Researcher: This site on a protein-serine/threonine phosphatase from a viral metagenome mixes aromatic and aliphatic side chains with arginines and exposed backbone. A binder has to cover the oily parts without leaving polar groups stranded.

The target is: MSTPAWVYPNICLGAGASLTPFFVATNRVTHVINCAYRENSPAWFQQTHPSRYAQLDAHDDVRVKILDWYPAFETAMRTFLRAPNAVVFVHCQAGINRSAFLLLYFMCKNFGLDFPTLLAAVRKQRPQICQNLAFMQEVTEALKAPKAPKAST

The starting minibinder, 67 residues long, is: DEREHFLSIVKKMLEKNRKKLSPKVYDSLMDRFEKAEKNDDDDSVFEKLREIFLKLIRHLFSKDDDD

Co-folded model of the target and the binder:
Amino acid sequence: MSTPAWVYPNICLGAGASLTPFFVATNRVTHVINCAYRENSPAWFQQTHPSRYAQLDAHDDVRVKILDWYPAFETAMRTFLRAPNAVVFVHCQAGINRSAFLLLYFMCKNFGLDFPTLLAAVRKQRPQICQNLAFMQEVTEALKAPKAPKAST
Amino acid sequence: DEREHFLSIVKKMLEKNRKKLSPKVYDSLMDRFEKAEKNDDDDSVFEKLREIFLKLIRHLFSKDDDD
Repeated sequence: MSTPAWVYPNICLGAGASLTPFFVATNRVTHVINCAYRENSPAWFQQTHPSRYAQLDAHDDVRVKILDWYPAFETAMRTFLRAPNAVVFVHCQAGINRSAFLLLYFMCKNFGLDFPTLLAAVRKQRPQICQNLAFMQEVTEALKAPKAPKAST
Repeated sequence: DEREHFLSIVKKMLEKNRKKLSPKVYDSLMDRFEKAEKNDDDDSVFEKLREIFLKLIRHLFSKDDDD
């Protein structure tokens, strides 16, 4: 049984199957980001709290770049973290690749954290995260790139 | 240790983003962090760290990012 990992006291990463009423009540989860498809998230949360649920439909395919879904991830996370007492649960199907890479990239990009250090710490709770080497290379390279200036027109 | 992990994250986030915060905001958040660090109760520490994080988020995600 995979254990959900707390990346920060109000940001949790796990498999979609972990999203039970008991889990939500026990951990006071307020918002959910499903990085995968509708069938990968239990329907009860979306049905009960539709304004607190976001779905990204990220593909797990060797020919895609996981960060193509990052703008949607960032928008959802920034929106949800503005709520008072926000506790965000981030998942995909298995909570291994799509959700883990998007969440850890968010933390590093926005807060200046070191990706290898953060990954090692989160892996103490959830050892199997970030197994896709193509996504690993993509995320690592993106974090080394200089920020592109915003185009004005 | 989760406590050490979270404390390290918050300290790094505050130091890394110091220039994006006014000195008054930075000093206020750092003071709150230092008080949380001294707390004996882990649950109280985690609650305070969550509050610091949400305040930092509000300052970092200003409308200047809406472009």

Modeller: The structures and binding effects here are computed, so experiments might show something different.

Researcher: Does mutating the binder's lysine 16 to methionine favour or disfavour binding?

Modeller: Neither, by prediction, so the parent stays. In helix 1, Lys16 rests against target Gly112, whereas methionine only grazes Gly112 and Phe111. The oilier side chain apparently finds little to cover.

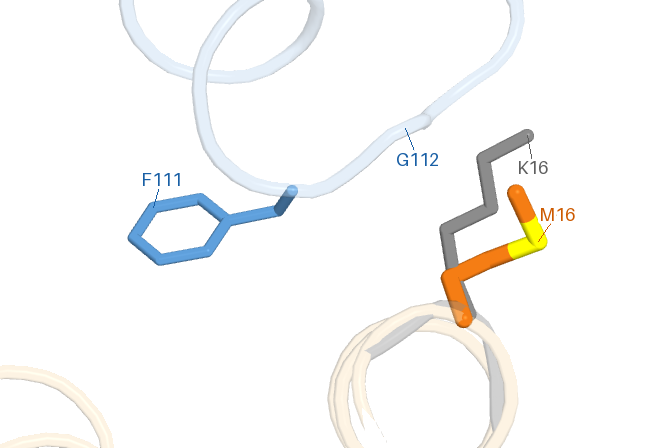
Lysine 16 to methionine is shown with the old side chain gray, the new one orange, and target Phe111 and Gly112 blue. These views use one predicted model apiece and draw its polar contacts as dashes; the text follows the consensus of the predictions, so the two can differ.

Researcher: Is phenylalanine 6 to leucine an upgrade or a downgrade?

Modeller: A predicted downgrade. This helix 1 ring lies against target Trp6, Tyr8 and Pro9. Leucine cannot be placed reliably, so its contacts offer no explanation.

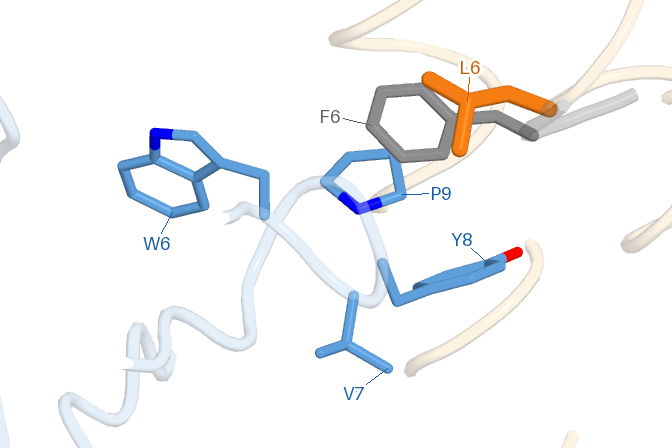
Phenylalanine 6 to leucine is shown with target Trp6, Val7, Tyr8 and Pro9.

Researcher: Would a candidate with phenylalanine 61 to tryptophan outcompete the parent?

Modeller: Plausibly yes, by a large predicted margin, and it becomes the parent. Both rings, in helix 3, meet target Arg78 and Phe106, but tryptophan trades Asn110 for Leu81 and Phe111. The broader ring probably fills this hydrophobic patch better, even though binder Asp65 loses its salt bridge to target Arg78.

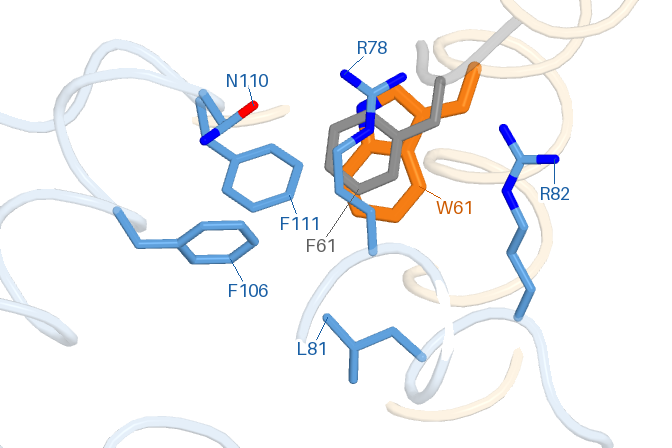
Phenylalanine 61 to tryptophan is shown with target Arg78, Leu81, Phe106, Asn110 and Phe111.

Researcher: Is glutamate 2 to leucine worth it?

Modeller: Probably, yes. A large binding gain is predicted, and Leu2 joins Trp61 in the parent. Near the start of helix 1, glutamate only brushes target Gln125, while leucine settles against it, perhaps because an uncharged side chain costs less to remove from water. Binder Leu54 and Ile57 also gain contact with target Arg82.

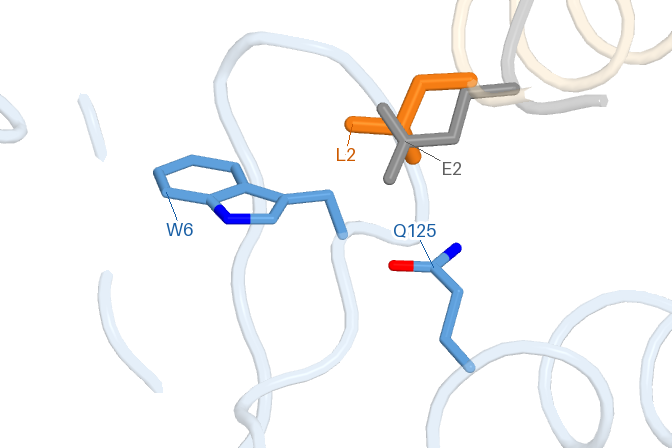
Glutamate 2 to leucine is shown with target Trp6 and Gln125.

Researcher: Does asparagine 17 to serine weaken or strengthen the grip?

Modeller: It weakens the predicted grip. Asn17, in helix 1, hydrogen-bonds to the backbone of target Phe111. Serine makes no lasting contact, probably because it is too short.

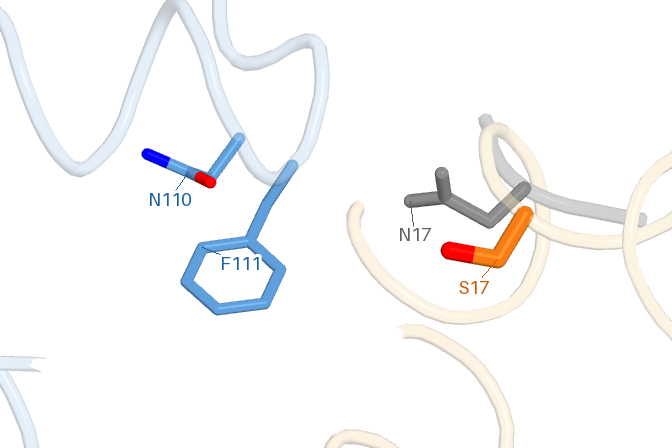
Asparagine 17 to serine is shown with target Asn110 and Phe111.

Researcher: True or false: with histidine 5 to methionine, the candidate binds less tightly than the parent.

Modeller: True, it is predicted to bind far less tightly. His5, in helix 1, hydrogen-bonds to the backbone of target Trp6 and Val7. Methionine touches target Val7, Ala121 and Val122, but that nonpolar contact seems a poor substitute for satisfying the backbone's polar groups.

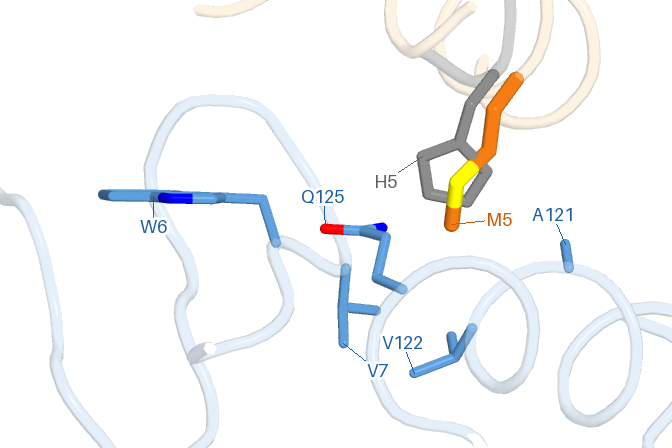
Histidine 5 to methionine is shown with target Trp6, Val7, Ala121 and Val122.

Researcher: Does lysine 20 to arginine favour or disfavour binding?

Modeller: It is predicted to do neither, so Lys20 stays. Lysine has no stable target partner, while arginine reaches from helix 1 to the backbone of target Asn110. That hydrogen bond may only repay the cost of immobilising a flexible side chain.

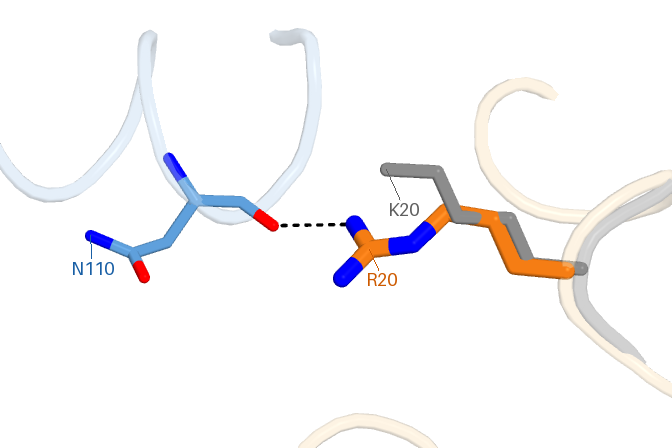
Lysine 20 to arginine is shown with target Asn110.

Researcher: Is leucine 60 to glutamate an upgrade or a downgrade?

Modeller: A large predicted downgrade. Leu60, in helix 3, leans on target Phe111. Glutamate gives that up and merely skims target Asn110, while binder Leu49 and Arg50 lose target Pro9. A charge probably suits this aromatic surface poorly.

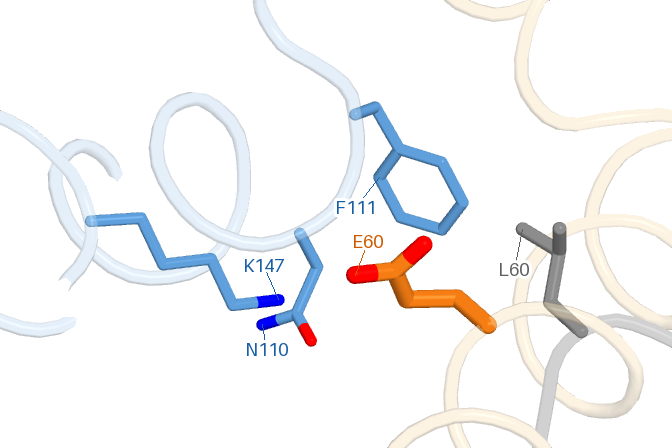
Leucine 60 to glutamate is shown with target Asn110, Phe111 and Lys147.

Researcher: Would aspartate 64 to glutamate let the candidate outcompete the parent?

Modeller: Plausibly not; they are modelled as evenly matched, and the parent stays. In the loop after helix 3, aspartate hardly reaches target Arg78, while the longer glutamate forms a salt bridge with it. Competition from water may leave that pairing worth little.

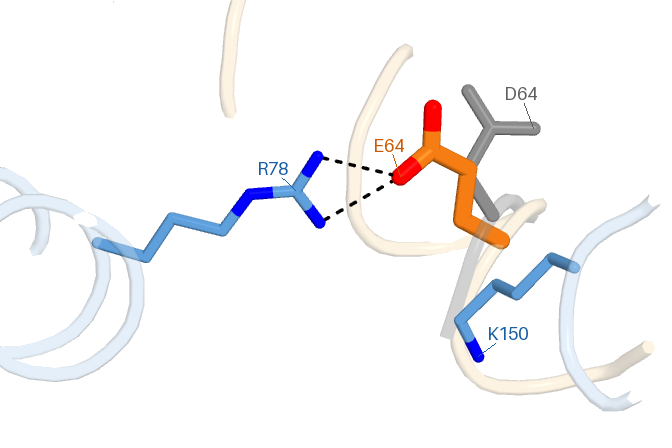
Aspartate 64 to glutamate is shown with target Arg78 and Lys150.

Researcher: What about phenylalanine 46 to alanine? Worth it?

Modeller: Not for binding; no real change is expected. Alanine still touches target Pro9 from helix 3, suggesting that the ring adds little there. The parent keeps Phe46.

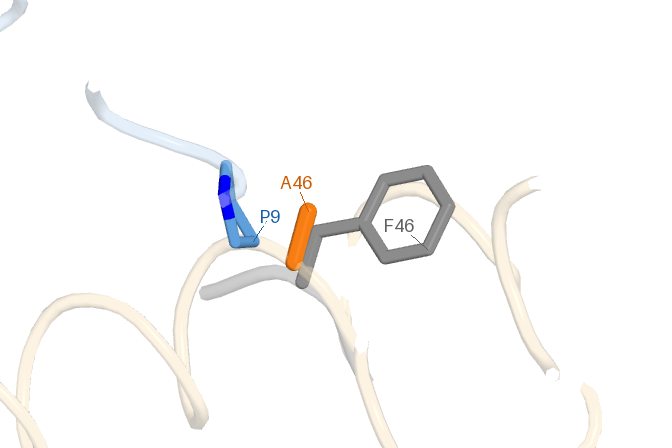
Phenylalanine 46 to alanine is shown with target Pro9.

Researcher: Does leucine 54 to glutamine loosen or tighten the grip?

Modeller: Neither; the predicted grip is essentially unchanged, so Leu54 stays. This helix 3 position swaps packing against target Arg82 for a hydrogen bond to the backbone of target Leu81, apparently an even trade.

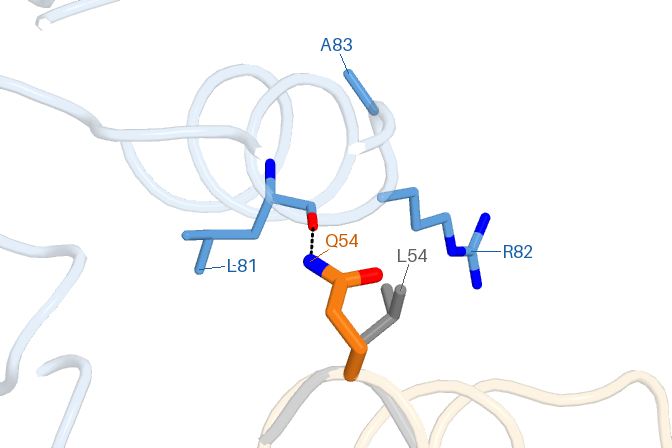
Leucine 54 to glutamine is shown with target Leu81, Arg82 and Ala83.

Researcher: True or false: phenylalanine 6 to asparagine makes binding weaker than the parent's.

Modeller: True, and the predicted loss is large. In this parent the ring spans target Trp6, Val7, Tyr8 and Pro9. Asparagine keeps only Pro9, and is probably too small and polar to cover the rest. Binder Leu2 also shifts from target Gln125 to Trp6.

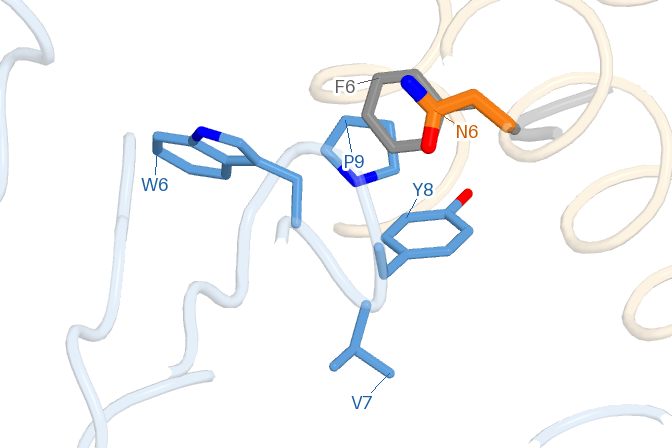
Phenylalanine 6 to asparagine is shown with target Trp6, Val7, Tyr8 and Pro9.

Researcher: On the current parent, does phenylalanine 6 to leucine favour or disfavour binding?

Modeller: It strongly disfavours predicted binding. Leucine retains target Tyr8 and Pro9 but loses Trp6 and Val7, and other helix 1 contacts slip. Together with the earlier mutations here, this suggests that hydrophobicity alone is insufficient and the ring's size and flat shape matter.

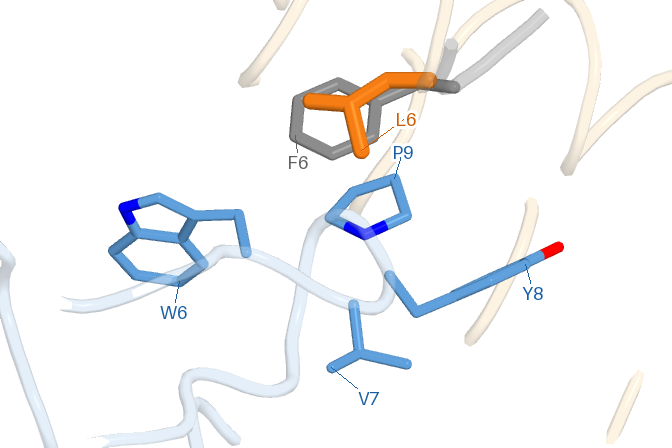
Phenylalanine 6 to leucine is shown beside target Trp6, Val7, Tyr8 and Pro9.

Researcher: Is lysine 16 to arginine an upgrade or a downgrade?

Modeller: Neither; a sideways move is predicted, and Lys16 stays. Arginine keeps the contact with target Gly112 and adds a hydrogen bond to its backbone. Since methionine is also neutral, this position seems tolerant.

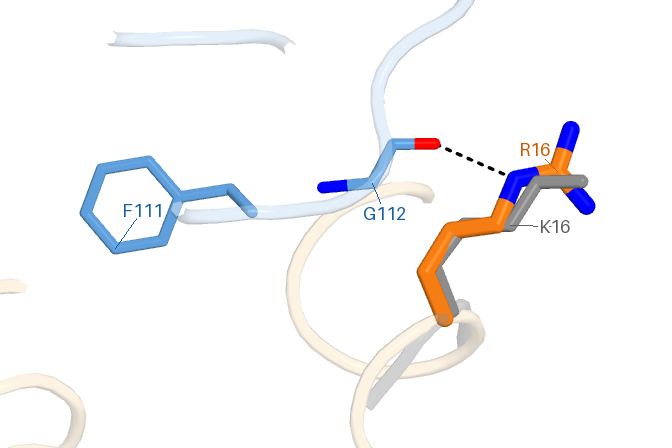
Lysine 16 to arginine is shown with target Phe111 and Gly112.

Researcher: Would a candidate with arginine 50 to tyrosine outcompete the parent?

Modeller: Plausibly not; their computed binding is similar, so the parent stands. Arg50, in helix 3, lies against target Pro9 and Asn10. Tyrosine meets target Asn10 and Asn85 and hydrogen-bonds to the backbone of Asn85 and Ala86. Lost packing at target Pro9 and Arg82 may cancel those gains.

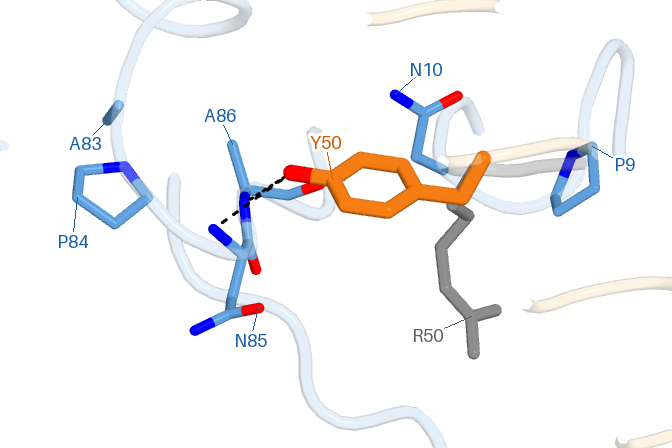
Arginine 50 to tyrosine is shown with target Pro9, Asn10, Asn85 and Ala86.

Researcher: Is aspartate 67 to glutamate worth making?

Modeller: Not for binding, which is expected to stay about the same. Neither residue holds a target contact from the tip of the binder's tail, and the mutation is not kept.

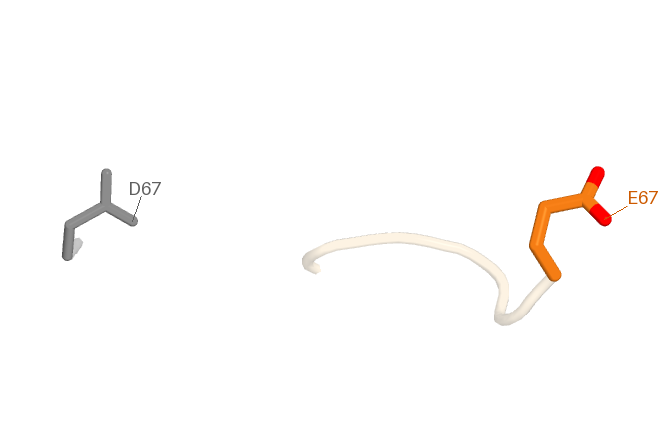
Aspartate 67 to glutamate is shown with the old binder laid onto the new pose and no target residue close enough to draw.

Researcher: Which design is best overall?

Modeller: The one carrying phenylalanine 61 to tryptophan and glutamate 2 to leucine. It is predicted to bind far better than the start, with a confidently modelled interface.

Its sequence is: DLREHFLSIVKKMLEKNRKKLSPKVYDSLMDRFEKAEKNDDDDSVFEKLREIFLKLIRHLWSKDDDD

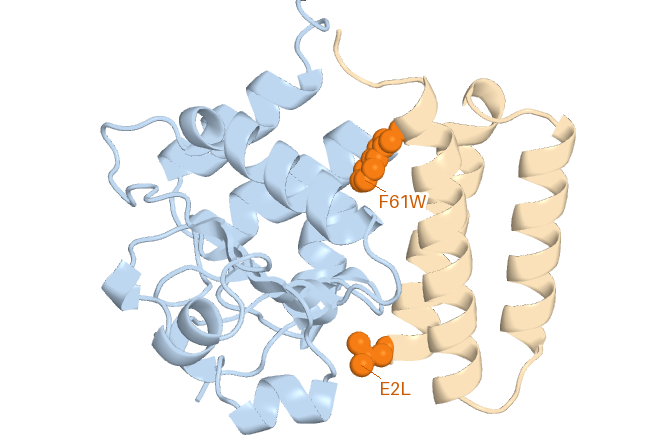
The whole final complex is shown with the target pale blue, the binder pale orange and the mutated side chains as orange spheres.

Researcher: So what does this target want from a binder?

Modeller: The predictions favour well-fitted hydrophobic side chains alongside specific hydrogen bonds to the target backbone. On helix 1, that means leucine at 2 against target Gln125 and phenylalanine at 6 across target Trp6 to Pro9. It also means polar groups with enough reach: binder His5 for the backbone of target Trp6 and Val7, and binder Asn17 for that of target Phe111. On helix 3, they favour a large aromatic at 61 and a nonpolar residue at 60, both meeting target Phe111. Binder Phe53 and Ile57 share that patch, though no mutation tests them.

They argue against shrinking the side chain at 6 or 17, trading the hydrogen bonds at 5 for nonpolar contact, or placing a negative charge at 60. Extra polar contacts from positions 16, 20, 50, 54 and 64 bring no clear predicted gain.